The target is the bacterial NIF system FeS cluster assembly NifU C-terminal domain-containing protein.

Target sequence: MQSLENRVIELMQTLRPYLQEDEGDIEFVRFEDETSVLEVRFLGNCKTCPLSAMTLRAGIERYLLARIPEIRRVESVP

Starting minibinder sequence: PRELVRALRDFVRDTKEFVDNYHPSKAIKRMQLHIYETLLKDIQKAIEENEGDEDAVRYMKRLKKDMIAMYNKILRLIQ

The predicted pose of the binder on its target:
Amino acid sequence: MQSLENRVIELMQTLRPYLQEDEGDIEFVRFEDETSVLEVRFLGNCKTCPLSAMTLRAGIERYLLARIPEIRRVESVP
Amino acid sequence: PRELVRALRDFVRDTKEFVDNYHPSKAIKRMQLHIYETLLKDIQKAIEENEGDEDAVRYMKRLKKDMIAMYNKILRLIQ
Repeated sequence: MQSLENRVIELMQTLRPYLQEDEGDIEFVRFEDETSVLEVRFLGNCKTCPLSAMTLRAGIERYLLARIPEIRRVESVP
Repeated sequence: PRELVRALRDFVRDTKEFVDNYHPSKAIKRMQLHIYETLLKDIQKAIEENEGDEDAVRYMKRLKKDMIAMYNKILRLIQ
């Protein structure tokens, strides 16, 4: 049985090359069981980019939520 | 299927806002295309699994058309 963390990391791997084209990246931080909130961290150019919130909301979050129903919400942390 | 439909409707709205008003990079647009390709498979499967519910299928087919239209719009913006 594959853990929720491994499932998230595998899905995120499919998206990382696109972020890396812009010299950014994203990493898994933790999944908070009590709230069902997934925490991720933007790296490189994505860390300070004003579009990072829209990139998360309009792409990454929807993708993860559709594929991993245990996740209620995705948030970025500094 | 109601949760999936709402999530996908919101996704279409959000990606339209993003490309229309914020002009994401070519790389981010390509990421959005990849996500649409995955989610189009999900809604097609949901249509097939709900074949007996005519109202749900009608909504999901309309949503699928909206998703395809948005996919094609993003594809044109990359070119």

All structures and binding outcomes described here were predicted, and none was measured.

## Step 1: S25K

The binder's loop residue S25 hydrogen-bonded to target D22. Replacing it with lysine left predicted affinity about level, so the starting design remained the running best. K25 only grazed D22, which suggests that the hydrogen bond was dispensable.

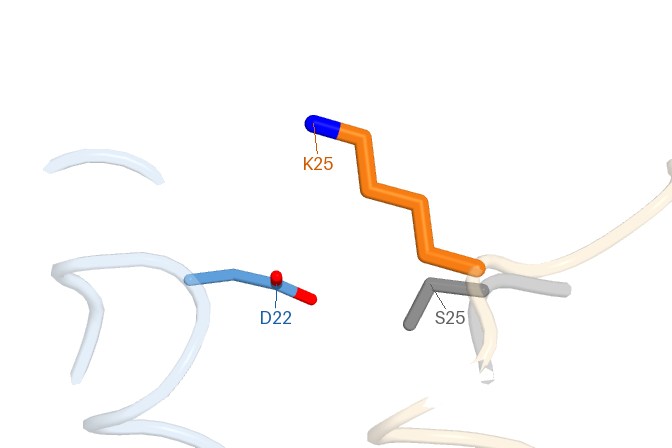
S25K beside target D22, with the old side chain gray, the new one orange and target residues blue. Dashes in these pictures mark polar contacts in a single prediction; the text goes by what most predictions agree on, which may be fewer bonds.

## Step 2: E3R and R30K

On the binder's first helix, E3 had no lasting target contact; on the second, R30 lay against target Y18 and formed a salt bridge with E21. The paired replacements raised predicted affinity and were carried forward. R3 hydrogen-bonded to the backbone of target L65, I68, P69 and I71, while K30 preserved the old contacts. Binder L4 and A7 also gained contact with target A66, and binder D10 with target R62. Arginine plausibly suits the exposed carbonyls where the target helix ends, although E3R was never tested alone.

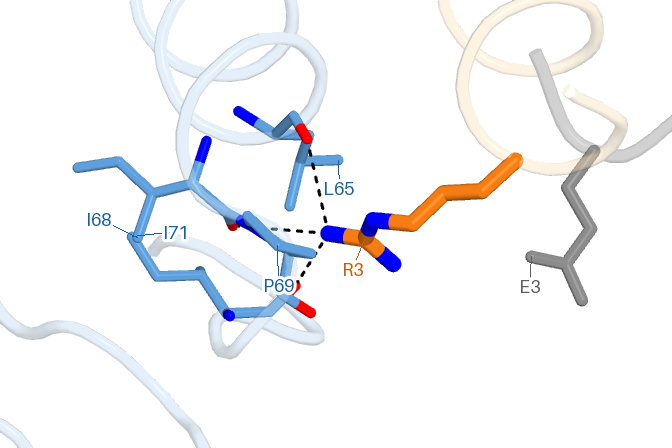
E3R with target L65, I68, P69 and I71.

## Step 3: A7W and H34T

Binder A7 touched target A66, while H34 rested against target T14 and Y18, hydrogen-bonding to T14. Computed binding was far weaker, and the pair was dropped. W7 reached target L65 as well as A66, and T34 left T14 and hydrogen-bonded to target Y18. Binder R3 lost most of its backbone hydrogen bonds, perhaps because the bulky indole displaced that end of the helix.

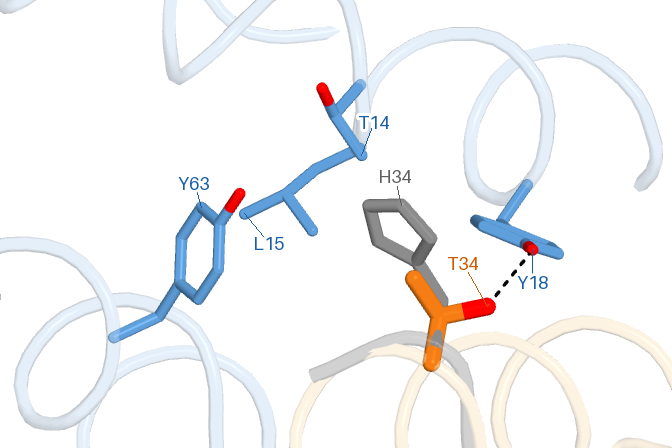
H34T with target T14, L15, Y18 and Y63.

## Step 4: I28S

I28, on the binder's second helix, only brushed target L19, D22 and T55. Predicted affinity turned out lower with serine, so isoleucine stayed. S28 merely skimmed D22, and binder E17 lost a salt bridge to target R57. Such light contacts explain little; isoleucine may have supported the local packing.

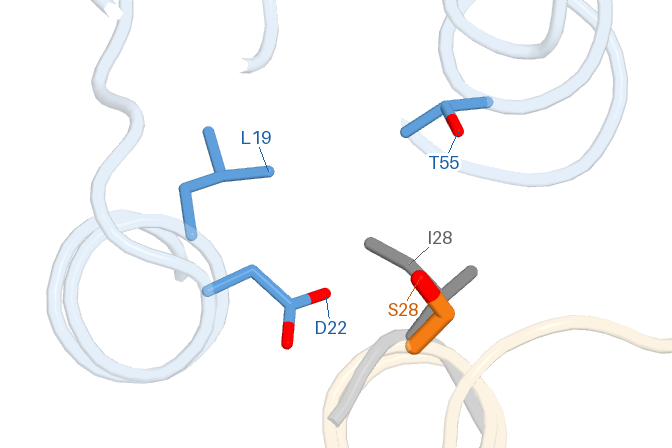
I28S with target L19, D22 and T55.

## Step 5: F18Y and Q32F

Binder F18, on the first helix, covered target L51, M54, T55 and A58, while Q32, on the second, scarcely reached A58. Modelled binding went up, making this the running best. Binder Y18 left A58 but kept the other contacts and hydrogen-bonded to T55, and F32 settled against target G59. Glycine leaves room for a ring to lie close to a helix, so either that packing or the new bond could have helped.

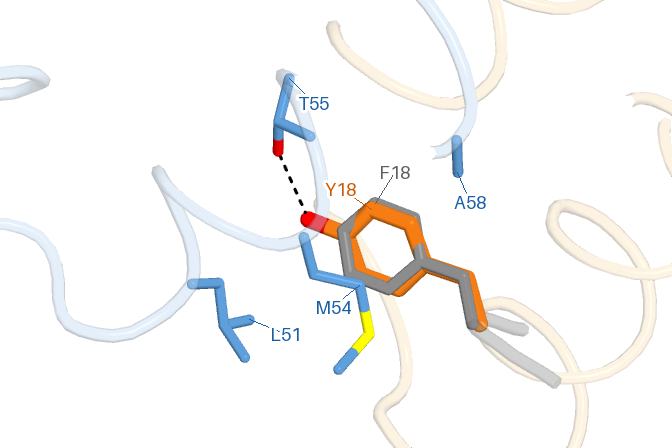
F18Y with target L51, M54, T55 and A58.

## Step 6: A7I

The methyl group of binder A7 reached only target A66. Isoleucine brought a gain in predicted affinity and was kept. I7 spanned target R62, L65 and A66, and binder M31 regained contact with target L19 and I60. A medium-sized aliphatic side chain probably filled space that alanine had left empty, without the crowding suspected for tryptophan.

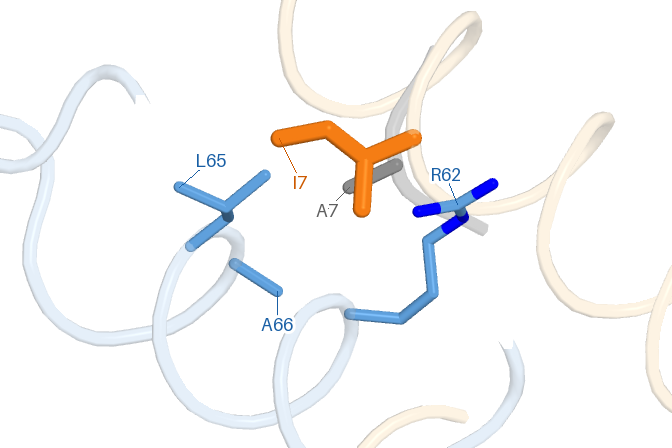
A7I with target R62, L65 and A66.

## Step 7: I35L

I35, midway along the binder's second helix, sat against target L15, G59 and Y63. Leucine neither raised nor lowered predicted affinity appreciably and was not adopted. It retained G59 and Y63 but lost L15, so the site appeared to tolerate a different hydrophobic shape.

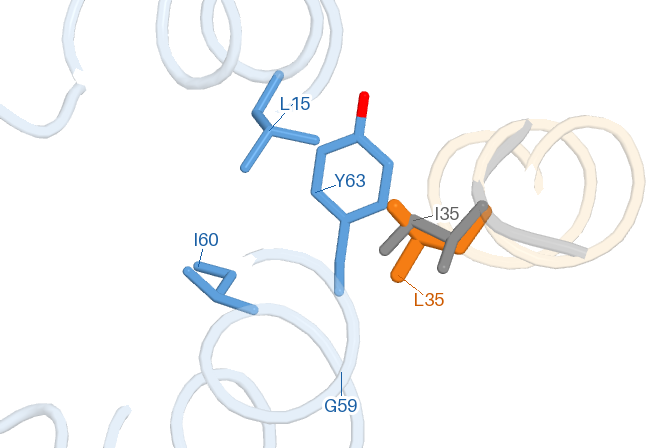
I35L with target L15, G59, I60 and Y63.

## Step 8: K30R and K73R

Binder K30 contacted target Y18 and paired with E21; K73, on the third helix, had no persistent target contact. Computed binding was essentially unaltered, and both lysines stayed. R30 made the same contacts and R73 remained outside the interface. Either positive side chain seemed adequate at position 30, pointing indirectly to R3 in step 2.

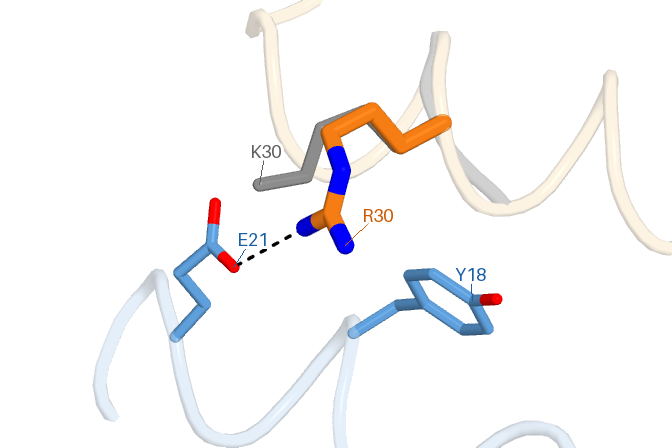
K30R with target Y18 and E21.

## Step 9: Y18A and A27S

Binder Y18 lay across target L51, M54 and T55, and binder A27 touched target E21. Predicted affinity came out lower, and the pair was discarded. A18 reached only M54. S27 hydrogen-bonded to E21 and the backbone of target Y18, but binder K30 lost its salt bridge. The added bonds apparently could not offset the missing ring and ion pair.

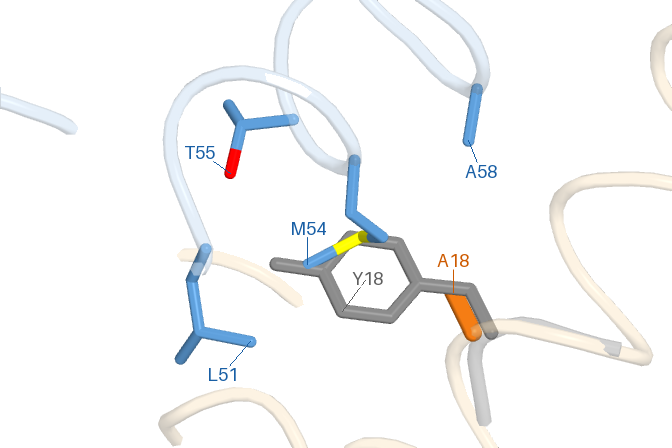
Binder Y18A with target L51, M54, T55 and A58.

## Step 10: S25T and H34Y

Binder S25 hydrogen-bonded to target D22, and H34 engaged target T14 and Y18. Modelled binding stayed roughly flat, leaving the running best in place. T25 kept the D22 bond, while Y34 extended to target L15 and Y63, hydrogen-bonding to both T14 and Y63. The richer contacts brought no evident benefit, possibly because burying polar groups has its own cost.

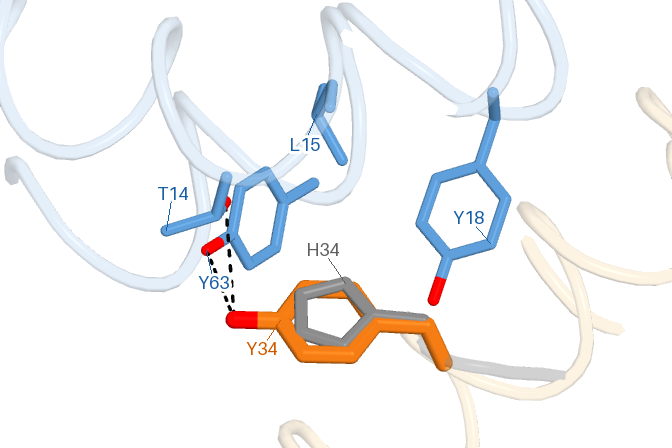
H34Y with target T14, L15, Y18 and Y63.

## Step 11: T15K

T15, on the binder's first helix, nestled against target A58. Lysine caused a large loss of predicted affinity and was rejected. K15 found no stable partner, and binder D10, Y18 and L39 lost packing against target R62, T55 and A66, respectively. A long, charged side chain probably could not fit this close approach and shifted the helices.

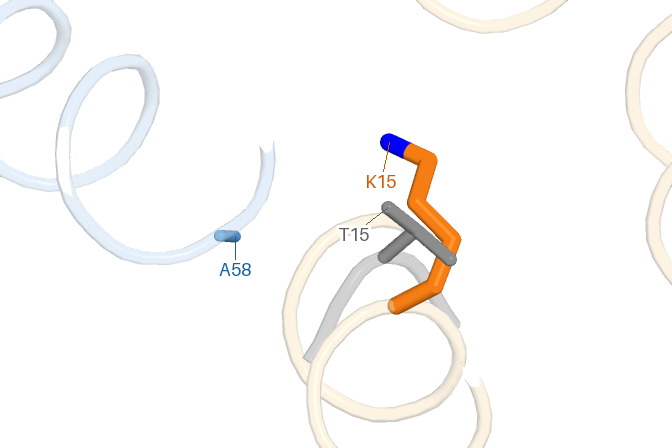
T15K with target A58.

## Step 12: F11A and M31Y

Binder F11 leaned on target R62, while M31 lay among target L15, Y18, L19 and I60. Together, the replacements lowered predicted affinity, and neither was kept. A11 still touched R62. Y31 hydrogen-bonded to the backbone of target T55 and I60, but binder D10, T15 and L39 lost contacts. Removing one ring may have left a gap, or adding the other may have strained a hydrophobic pocket.

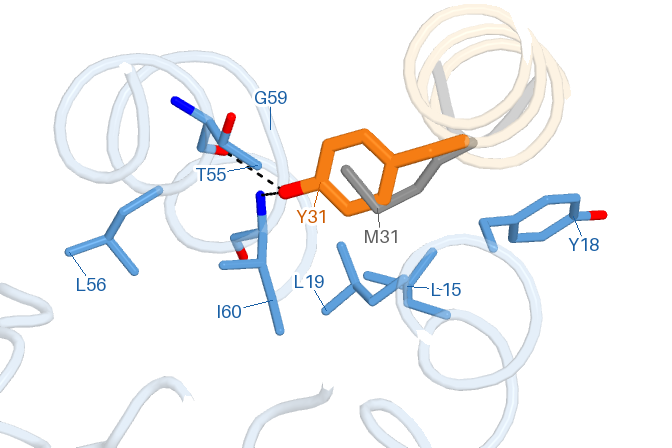
M31Y with target L15, Y18, L19, T55, G59 and I60.

## Step 13: D14L and Y18N

Binder D14 touched target A58 and formed a salt bridge with R62; binder Y18 covered target L51, M54 and T55. Computed binding was weaker, so the running best stood. L14 kept only A58, with binder D10 now pairing with R62, and N18 hardly reached the target. As in step 9, losing the ring was a likely cause, though again it was not isolated.

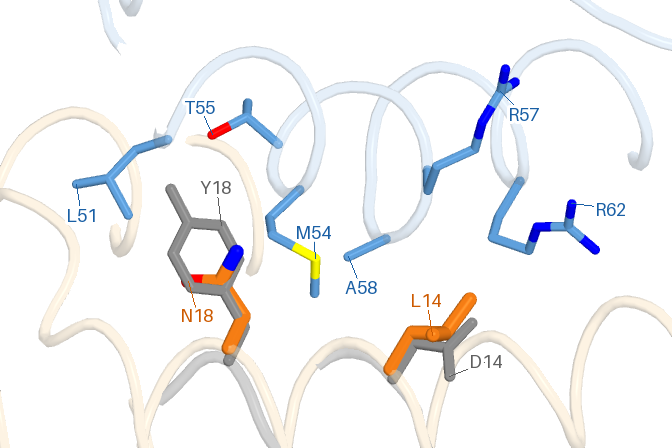
Binder Y18N and D14L with target L51, M54, T55, R57, A58 and R62.

## Step 14: I7V and K30R

Binder I7 contacted target R62, L65 and A66, and K30 met target Y18 and E21. Predicted affinity proved about unchanged, and the pair was not carried forward. Both new residues retained those partners, suggesting that valine was large enough for position 7.

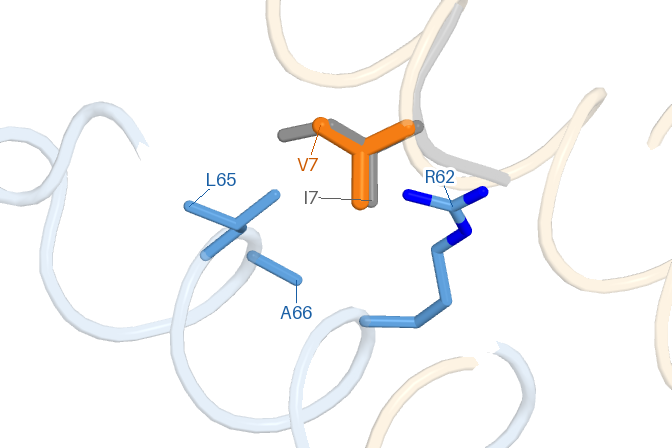
I7V with target R62, L65 and A66.

## Step 15: Y18F and L40I

Binder Y18 hydrogen-bonded to target T55 and touched L51 and M54, whereas L40 had no consistent target contact. Modelled binding held level with the running best, which was retained. F18 covered the same residues without the hydrogen bond, and I40 stayed clear of the target. The ring seemed to matter more than its hydroxyl, hinting that F32 had contributed in step 5.

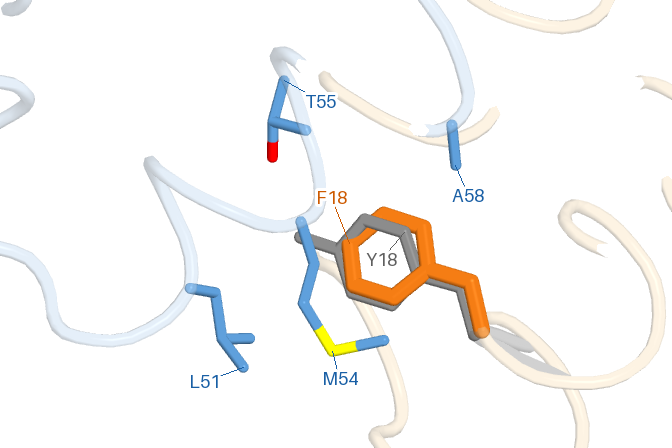
Binder Y18F with target L51, M54, T55 and A58.

## Step 16: D14N and L39P

Binder D14 met target A58 and R62, while L39, within the second helix, rested on target A66 and R67. This variant suffered a large loss in predicted affinity and was dropped. N14 gave up the salt bridge, P39 lost hold of the target, and binder T38 left target Y63. Proline lacks the amide hydrogen a helix needs and probably distorted this one, although the lost charge may have contributed.

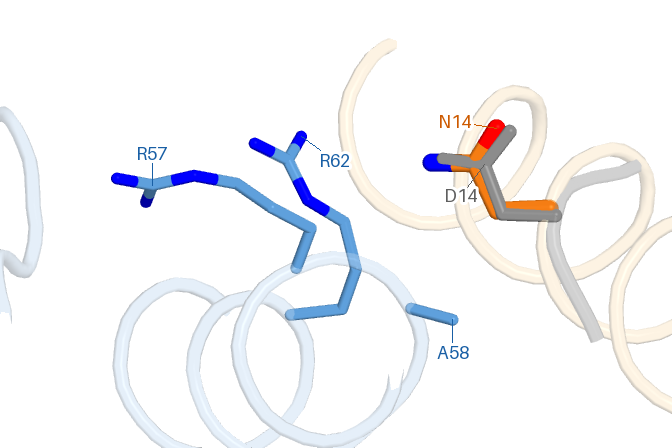
D14N with target R57, A58 and R62.

## Step 17: Y18F and K41E

Binder Y18 sat on target L51, M54 and T55, while K41, on the second helix, had no regular target partner. The replacements left predicted affinity much as it was and were not adopted. F18 again preserved the packing, and E41 did not engage the target, which probably explains why reversing its charge was tolerated.

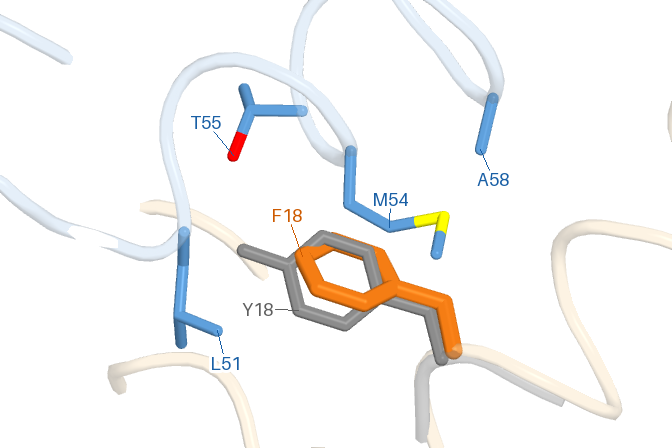
Binder Y18F beside target L51, M54, T55 and A58.

## Step 18: D14E and H34L

Binder D14 paired with target R62, and H34 hydrogen-bonded to target T14 while touching target Y18. Computed binding was about the same, so the running best remained. E14 preserved the salt bridge, and L34 kept the packing without the hydrogen bond, which therefore looked unnecessary.

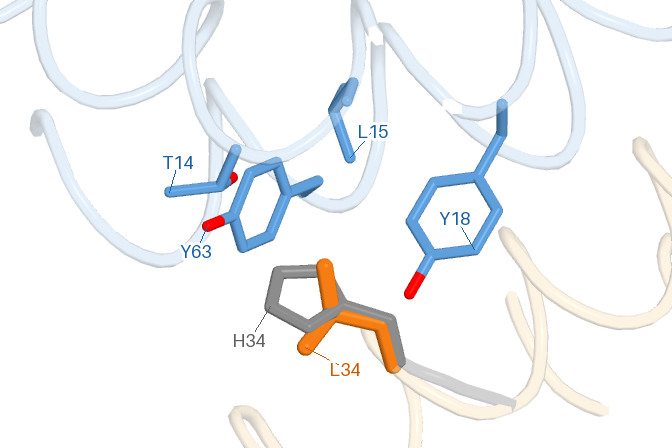
H34L with target T14, L15, Y18 and Y63.

## Step 19: D10E and T38I

Binder D10 lay against target R62, and T38 against target Y63 and R67. Predicted affinity turned out essentially unchanged, and neither replacement was kept. E10 added a salt bridge to R62 and I38 held the same partners, while binder L39 lost target A66. Since binder D14 already paired with R62, another carboxylate may have had little to offer.

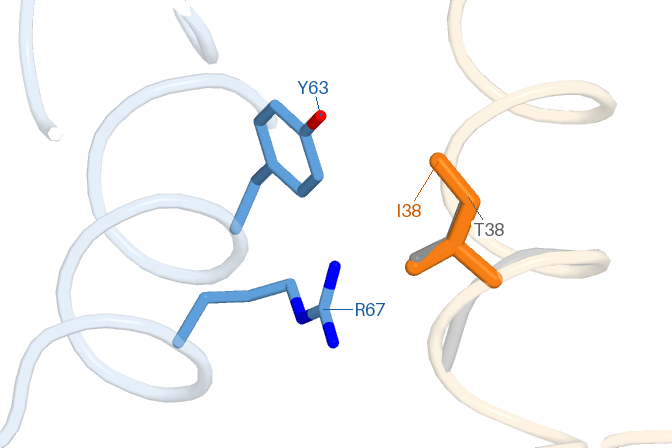
T38I with target Y63 and R67.

## The final design

The best design overall came from step 6 and carried E3R, A7I, F18Y, R30K and Q32F. Its predicted binding was far better than that of the start, and its interface was modelled with confidence.

Final sequence: PRRLVRILRDFVRDTKEYVDNYHPSKAIKKMFLHIYETLLKDIQKAIEENEGDEDAVRYMKRLKKDMIAMYNKILRLIQ

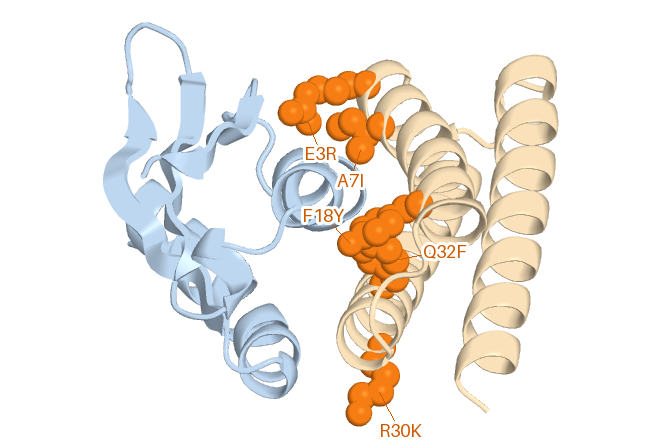
The final complex, with the target pale blue, the binder pale orange and side chains that differ from the start as orange spheres.

Along the binder's first helix, the predictions favor arginine at position 3, reaching the target backbone around P69, and isoleucine or valine at 7, against target R62, L65 and A66. They also favor an acidic residue at 14 for target R62, a compact one such as threonine at 15 against target A58, and tyrosine or phenylalanine at 18 over target L51, M54 and T55.

Along the second helix, they favor lysine or arginine at 30 for target E21, and a hydrophobic face made of I28, M31, F32, isoleucine or leucine at 35, and L39. Binder positions 25, 34 and 38 accepted some variation, but extra polar contacts at 25 or 34 were not needed for predicted binding.

The predictions argue most directly against lysine at 15 and serine at 28. From paired replacements, they also caution against tryptophan at 7 combined with threonine at 34, alanine at 11 combined with tyrosine at 31, losing the ring at 18, and placing proline within the second helix.